Researcher: The target is a DNA-binding transcriptional regulator of the ArsR family, from Verrucomicrobiae.

Target sequence: MMVELSAFGKALSHPARIAILHFMADKGEVPCLDIVAAVPLSQPACSRHVAELTKVGLLVARPDGNHVFYRLERASLARFCEAMSATLHPKTPLPLASLPTS

Starting antibody Fv, numbered sequentially along each chain: VH: EVQLVESGGGVVQPGGSLRLSCAASGFTFSDYVMHWVRQAPGKGLEWVSVISVDGYLTYYADSVKGRFSISRDDSKNSLYLQMNSLRTEDTALYYCAKRSHYIDYRRDLLYLALDVWGQGTTVTVSS VL: QSVLTQPPSASGTPGQRVTISCSGSSSIDDGYGINWYQQLPGTAPKLLIYSNNKRPSGVPDRFSGSKSGTSASLAISGLQSEDEADYYCAAILRNSKLVFGGGTKLTVL

A model of the two together, with the target as the first chain:
Amino acid sequence: MMVELSAFGKALSHPARIAILHFMADKGEVPCLDIVAAVPLSQPACSRHVAELTKVGLLVARPDGNHVFYRLERASLARFCEAMSATLHPKTPLPLASLPTS
Amino acid sequence: EVQLVESGGGVVQPGGSLRLSCAASGFTFSDYVMHWVRQAPGKGLEWVSVISVDGYLTYYADSVKGRFSISRDDSKNSLYLQMNSLRTEDTALYYCAKRSHYIDYRRDLLYLALDVWGQGTTVTVSS
Amino acid sequence: QSVLTQPPSASGTPGQRVTISCSGSSSIDDGYGINWYQQLPGTAPKLLIYSNNKRPSGVPDRFSGSKSGTSASLAISGLQSEDEADYYCAAILRNSKLVFGGGTKLTVL
Repeated sequence: MMVELSAFGKALSHPARIAILHFMADKGEVPCLDIVAAVPLSQPACSRHVAELTKVGLLVARPDGNHVFYRLERASLARFCEAMSATLHPKTPLPLASLPTS
Repeated sequence: EVQLVESGGGVVQPGGSLRLSCAASGFTFSDYVMHWVRQAPGKGLEWVSVISVDGYLTYYADSVKGRFSISRDDSKNSLYLQMNSLRTEDTALYYCAKRSHYIDYRRDLLYLALDVWGQGTTVTVSS
Repeated sequence: QSVLTQPPSASGTPGQRVTISCSGSSSIDDGYGINWYQQLPGTAPKLLIYSNNKRPSGVPDRFSGSKSGTSASLAISGLQSEDEADYYCAAILRNSKLVFGGGTKLTVL
């Protein structure tokens, strides 16, 4: 959870990656070139950003022959949001009866 | 007919501000990356700014960064350029341009071009 | 701000073939190739060539483009008086910025 939180933070620290995620937010699965066509990036720069988002699981790649399709991994995004919320709002301590003998 | 029509140019003193508009028609404006390009009198073309299809990613030429702001309003089919802290060297004809894309899925190729340009709107910065 | 270098002028007589060069720096590797724009006197630029060598609909086949390494070329065969214009090469650089060459004024003698 802590390692995943830091990795997601790093992935979200670039405005190009935020823009890619925003473009993907109302899409299903799209080929890579649809992402490249939507942003004002060089092709290598766009591919690098897509790779960074895929590396942390915010995008999911599905190979299909010689092509790759991408979709937003909403469960990973939801887990990131929950982890941030849990970090900022500490949980209620466990009852003493449920703890191992201390 | 695919058209871009710029407006909002004028004469302004150094340090002043102007807001340029570009009205788009004949295509689905929200599908396209858009650019501003300028041309000083008797000079060549100079790229100014670009905005992504969803408006979230913008880039600027170094000469205007921090002074100019590109935006879009897809509900009005309009592109904007807010120009602040204007200098005499910003004197130019300002064009908006549509970046078309063509995807060949069989070959995995993407082609990009500024295929539609407006007529331009003139900005003059003088004392 | 130009990393694309063009000769400032070129000339030819009707019927001749003229070439206009566009030399890039080592940073010209955008994945989209070189585009060429024609600007007739007093008008907005018009797309002439995209992706190094492709013509949009309506552009005569006497206009052709090529690219080798960091250098690109626009060729105009069968030169006509209406080809008198300014010509610009353009590319998207590795830093994702669009640049134009300095422009070439073509005179038809």

Modeller: All structures and outcomes here are computed predictions, untested by experiment.

Researcher: Would you expect VH Val33Ile with VH Arg99Lys to destabilise the complex?

Modeller: Yes, it is likely destabilised. VH Ile33 extends its packing from target Val39 to Ala38 and Pro40, but VH Lys99 loses arginine's hydrogen bonds to the backbone of target Ala37 and Val39. Lysine keeps the charge without the forked hydrogen-bonding group, which may be the cost.

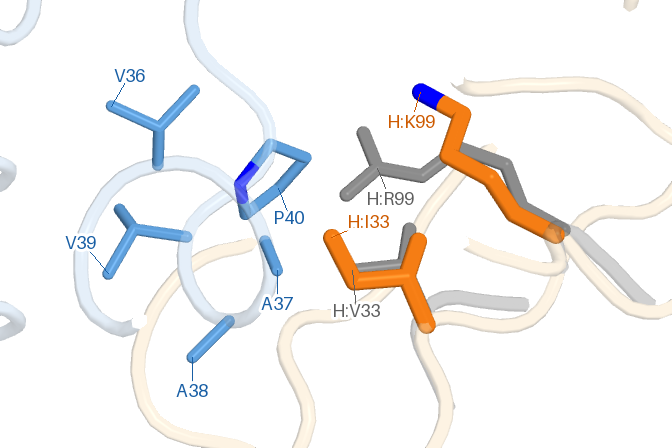
VH Val33Ile and Arg99Lys beside target Val36 to Pro40, with old side chains gray, new ones orange and target residues blue. Here and below, any dashes link polar atoms that lie close in one sampled model; the text goes by what most predictions agree on, which may be fewer bonds.

Researcher: Explain briefly how VH Tyr105Pro changes binding.

Modeller: It is predicted to erode binding. This CDR-H3 tyrosine packs against target Pro31 and hydrogen-bonds to Asp34, whereas proline only grazes target His67. A new hydrogen bond from VH Asp108 to that histidine apparently cannot compensate.

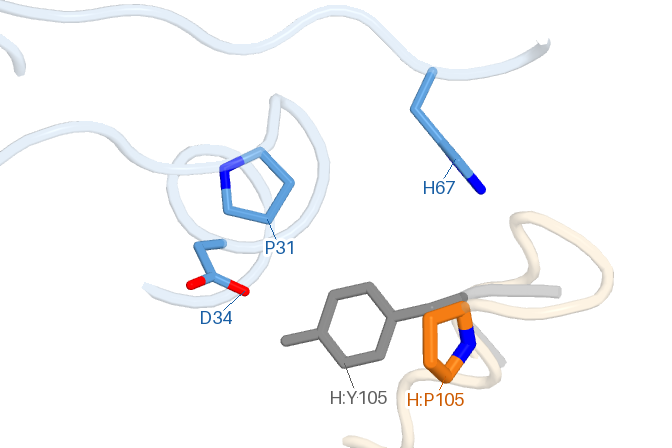
VH Tyr105Pro with target Pro31, Asp34 and His67.

Researcher: Do VH Asp54Ser, Tyr56Phe and Tyr105Phe together help or hurt?

Modeller: They hurt badly in the prediction, leaving no reliable binding pose. In the template, the best design so far, VH Asp54 hydrogen-bonds to target His22 and the Phe23 backbone, VH Tyr56 rests on target Ala19 and His22, and VH Tyr105 bonds to target Asp34. All three mutations shorten or remove polar groups, but none can be singled out.

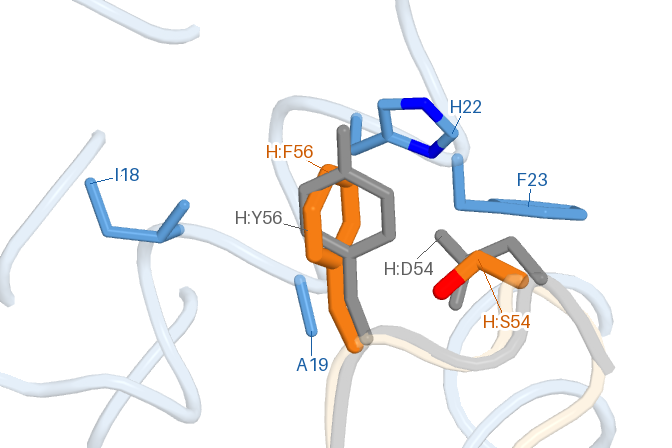
VH Asp54Ser and Tyr56Phe, laid onto the template's pose, near target Ala19, His22 and Phe23.

Researcher: Would you expect VH Asp54Asn to destabilise the complex?

Modeller: No, it is likely stabilised, and this candidate becomes the template. The CDR-H2 asparagine keeps the hydrogen bond and packing with target His22, and trades the backbone bond at target Phe23 for one at Ala19. Its amide can donate to a backbone carbonyl, as charged aspartate cannot, which may suit this helix. VL Asp29 also gains contact with target Ser42 and Gln43.

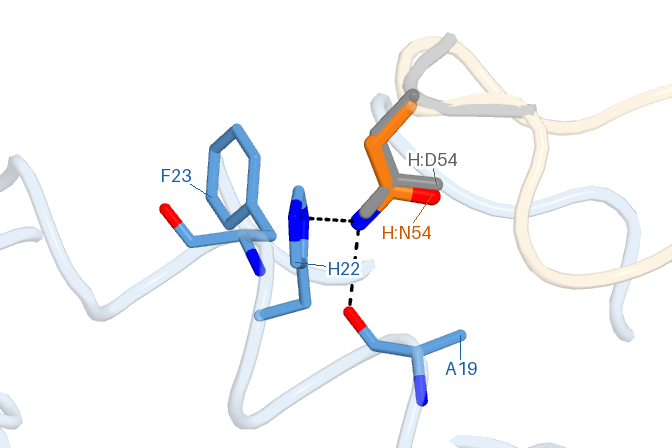
VH Asp54Asn with target Ala19, His22 and Phe23.

Researcher: How does VH Leu57Gln change binding?

Modeller: It sharply erodes predicted binding, and no dependable pose emerges. VH Leu57 lies against target Pro15, Ala16, Pro40 and Leu41, a nonpolar patch that probably offers little to a polar amide.

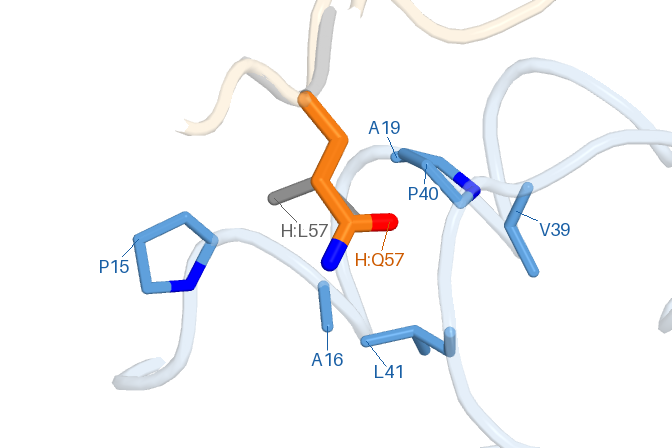
VH Leu57Gln among target Pro15, Ala16, Pro40 and Leu41.

Researcher: Do VH Ser52Pro, VH Tyr59Thr and VL Leu93Phe help or hurt?

Modeller: They are predicted to hurt greatly. VH Pro52 still meets target Pro40, but VH Thr59 loses tyrosine's packing on target Pro40 and Leu41, and VL Phe93 loses a faint touch on target Ser42. VH Val33, Val50 and Val53 also shed contacts, suggesting a wider shift in fit.

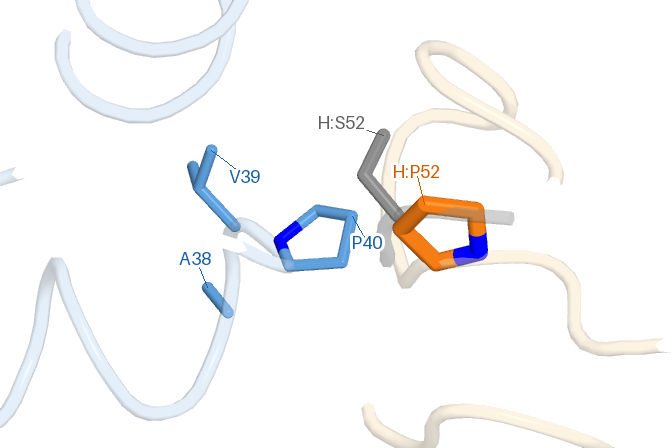
VH Ser52Pro beside target Ala38, Val39 and Pro40.

Researcher: Would you expect VH Ser52Ile with VH Tyr59Phe to destabilise the complex?

Modeller: Yes, likely severely, with no trustworthy pose. Both original residues pack against target Pro40. Phenylalanine keeps the ring, whereas isoleucine adds bulk and might crowd the site, though their effects cannot be separated.

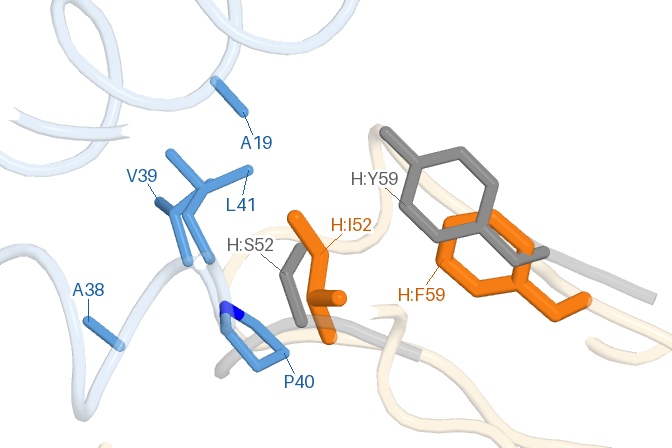
VH Ser52Ile and Tyr59Phe around target Val39, Pro40 and Leu41.

Researcher: What do VH Ile103Arg, VL Gly31Asp and VL Ser96Gly do to binding?

Modeller: They boost predicted binding, and all three enter the template. VH Arg103 retains packing on target Leu33 and adds a salt bridge to target Asp34, which VH Tyr105 releases. VL Asp31 packs on target Pro44, where glycine only brushed Gln43. VL Gly96 gives up serine's packing on target Leu41 and hydrogen bond to the Ser42 backbone. The charge pairing is a plausible benefit, but it is not isolated.

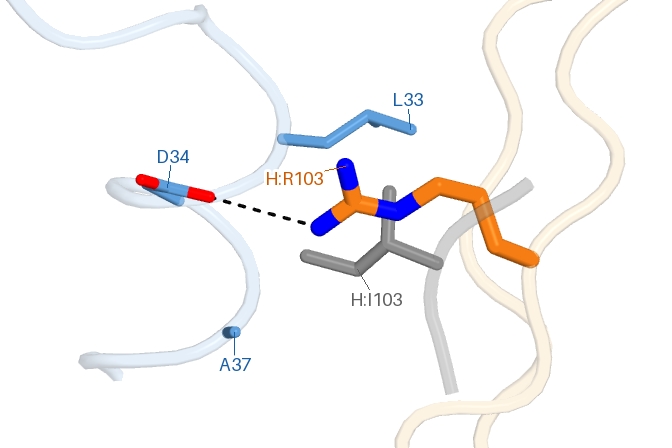
VH Ile103Arg with target Leu33, Asp34 and Ala37.

Researcher: Do VH Tyr56Leu and VL Asp29Ile help or hurt?

Modeller: They help in the prediction, and both are carried forward. VH Leu56 covers target Ala19 and His22 as tyrosine did, so a ring seems unnecessary. VL Ile29 loses aspartate's hydrogen bond to target Ser42, and VL Asp31 leaves target Pro44. These contacts do not explain the gain.

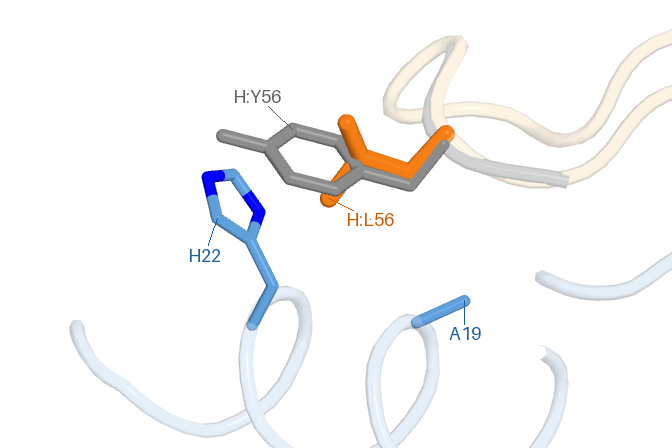
VH Tyr56Leu against target Ala19 and His22.

Researcher: Would you expect VH Asn54Gly with VH Leu56Ser to destabilise the complex?

Modeller: Yes, it is likely destabilised. VH Gly54 loses the hydrogen bonds to target Ala19 and His22. VH Ser56 bonds to that histidine but forfeits leucine's packing on both residues. Two small residues probably leave this helix poorly covered.

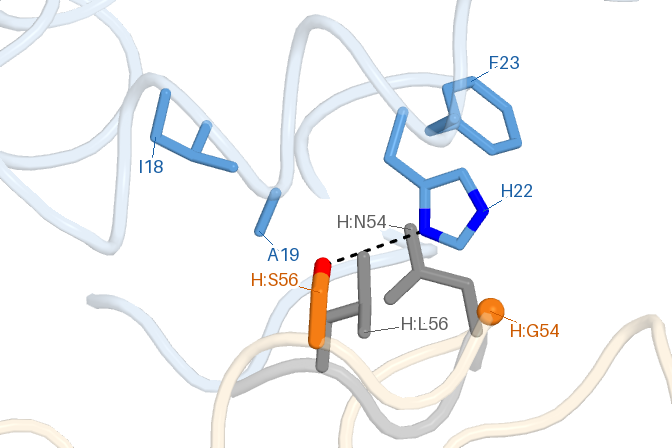
VH Asn54Gly and Leu56Ser near target Ala19, His22 and Phe23.

Researcher: How do VH Val33Leu and Leu57Ile change binding?

Modeller: They are expected to erode it heavily. VH Leu33 adds target Ala38 to its packing, while VH Ile57 swaps target Pro15 for Val39. Meanwhile VH Arg99 loses its backbone bonds to target Val36 and Ala37. Both mutations stay hydrophobic, so shape is the likely trouble.

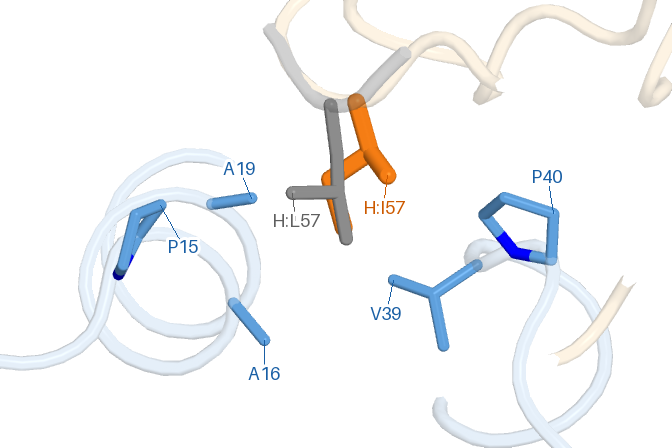
VH Leu57Ile among target Pro15, Ala16, Ala19, Val39 and Pro40.

Researcher: Do VH Leu57Tyr and VL Gly96Ile help or hurt?

Modeller: They hurt considerably in the prediction. VH Tyr57 gains target Val39 and Leu41 but leaves Ala19, and VH Tyr59 loses target Pro40 and Leu41, perhaps displaced by the new ring. VL Ile96, like glycine, merely skims those last two residues.

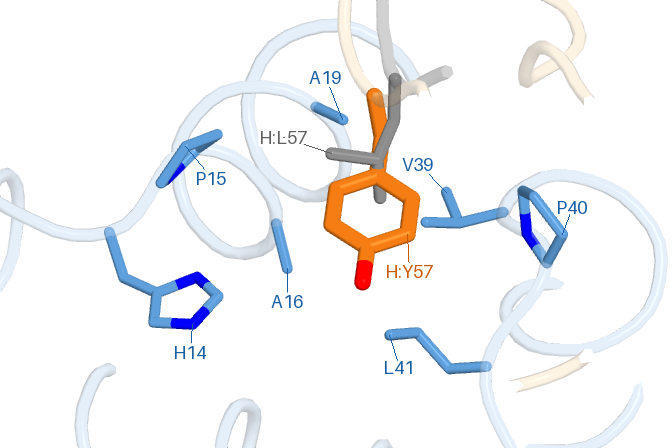
VH Leu57Tyr with target Pro15, Ala16, Val39, Pro40 and Leu41.

Researcher: Would you expect VH Leu56Glu with VH Tyr59Asp to destabilise the complex?

Modeller: Yes, it is likely much less stable. VH Glu56 hydrogen-bonds to target His22 but leaves Ala19, and VH Asn54 loses its bonds to both. VH Asp59 no longer holds target Pro40 or Leu41. Carboxylates probably suit this largely nonpolar surface poorly.

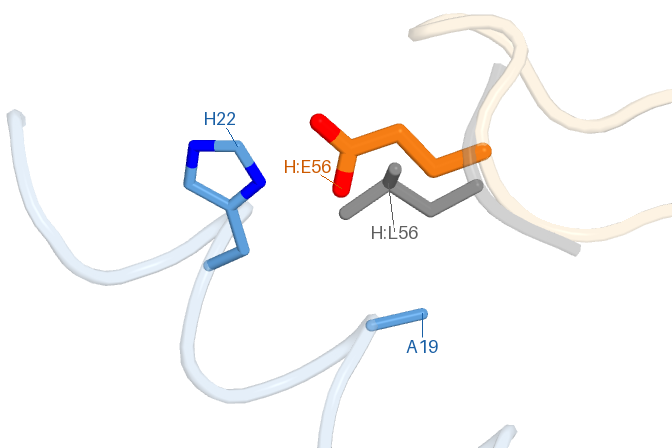
VH Leu56Glu beside target Ala19 and His22.

Researcher: Explain how VH Leu57Glu changes binding.

Modeller: It strongly erodes predicted binding. Glutamate keeps target Ala16 and Pro40 but loses leucine's contact with Pro15 and Ala19. Stripping water from a charge without giving it a partner is probably costly.

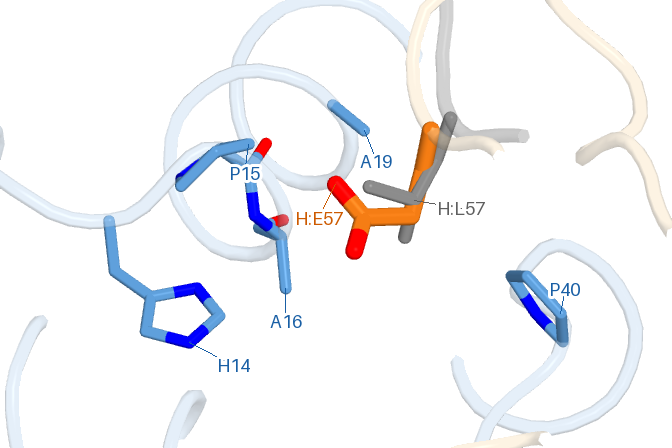
VH Leu57Glu near target Pro15, Ala16, Ala19 and Pro40.

Researcher: Do VH Leu57Val and Arg107Tyr help or hurt?

Modeller: They are predicted to hurt. VH Val57 reaches target Ala16 and Pro40 but seems too short for Pro15 and Ala19. Neither residue at VH 107 contacts the target consistently, so the lost packing is the likelier cause.

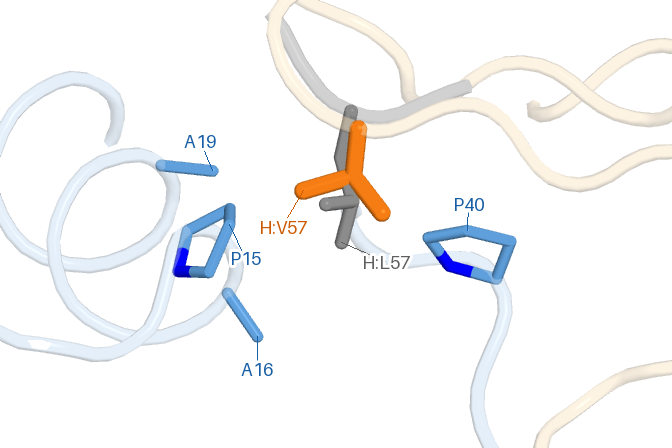
VH Leu57Val with target Pro15, Ala16, Ala19 and Pro40.

Researcher: Would you expect VH Tyr59Gly with VH Tyr105Trp to destabilise the complex?

Modeller: No, stability likely stays about the same, and the template is kept. VH Gly59 abandons target Pro40 and Leu41. VH Trp105 packs on target Pro31, Leu33 and His67, with a backbone hydrogen bond to His67, where tyrosine now only brushes Asn66 and His67. A gain may offset a loss, or both may matter little.

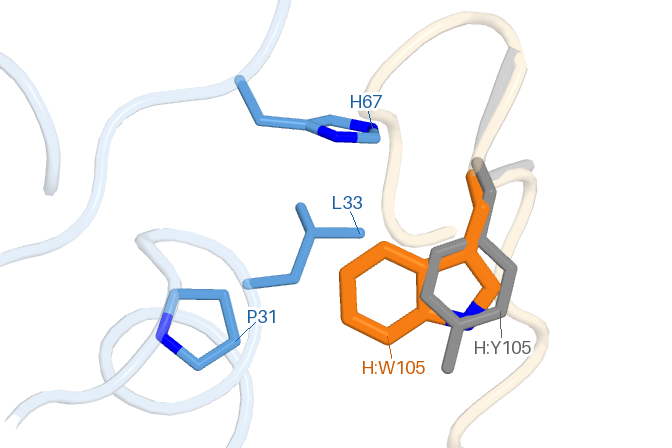
VH Tyr105Trp with target Pro31, Leu33 and His67.

Researcher: How do VH Leu56Asn, Arg103His and Arg107His change binding?

Modeller: They are expected to weaken it greatly. VH His103 packs on target Leu33 but lacks the salt bridge to Asp34. VH Asn56 keeps leucine's contacts and adds a hydrogen bond to target His22, yet VH Asn54 loses its bond to target Ala19. VH 107 still has no lasting contact. Either lost bond could contribute.

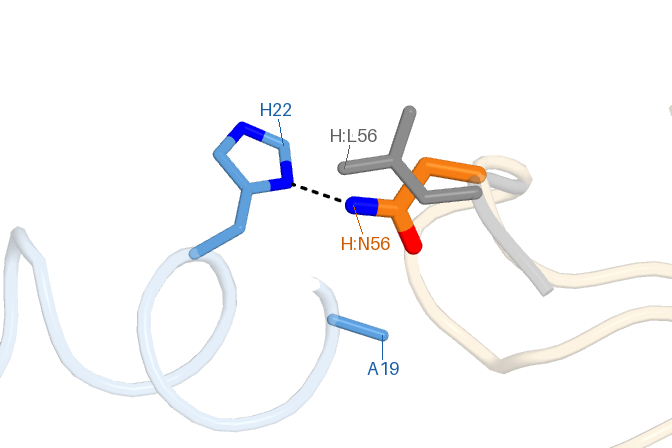
VH Leu56Asn against target Ala19 and His22.

Researcher: Which design is best overall?

Modeller: The template with VH Asp54Asn, Tyr56Leu and Ile103Arg, plus VL Asp29Ile, Gly31Asp and Ser96Gly. It is predicted to bind far better than the start, with a confidently modelled interface.

Its sequence is: VH: EVQLVESGGGVVQPGGSLRLSCAASGFTFSDYVMHWVRQAPGKGLEWVSVISVNGLLTYYADSVKGRFSISRDDSKNSLYLQMNSLRTEDTALYYCAKRSHYRDYRRDLLYLALDVWGQGTTVTVSS VL: QSVLTQPPSASGTPGQRVTISCSGSSSIIDDYGINWYQQLPGTAPKLLIYSNNKRPSGVPDRFSGSKSGTSASLAISGLQSEDEADYYCAAILRNGKLVFGGGTKLTVL

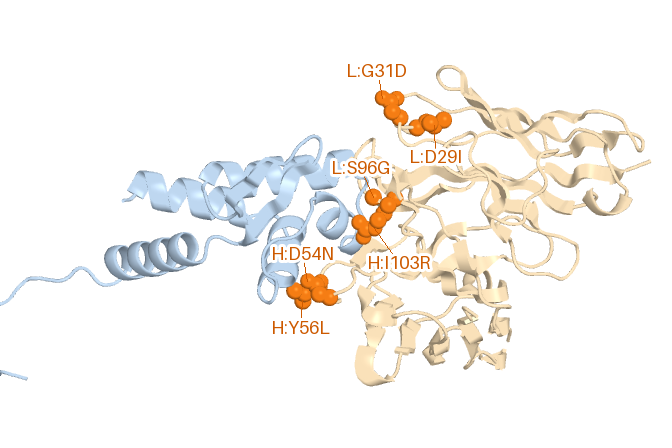
The whole final complex, with the target pale blue, the binder pale orange and side chains that differ from the start as orange spheres.

Researcher: What does this target want from a binder?

Modeller: The predictions favor a closely fitted hydrophobic centre with a few well-placed polar bonds. The clearest preference is leucine at VH 57, against target Pro15, Ala16, Ala19 and Pro40. VH Val33, Val50, Ser52 and Tyr59 also surround target Pro40, although the tyrosine can go when VH 105 is tryptophan.

At target Ala19 and His22, they favor asparagine at VH 54 and, less certainly, leucine at VH 56. Arginine appears to suit both VH 99, bonding to the backbone of target Val36, Ala37 and Val39, and VH 103, pairing with target Asp34.

They argue against polar or charged residues at VH 57. More tentatively, since these mutations come in combinations, avoid reshaping that side chain, enlarging VH 33 or 52, making VH 56 polar, or replacing either arginine.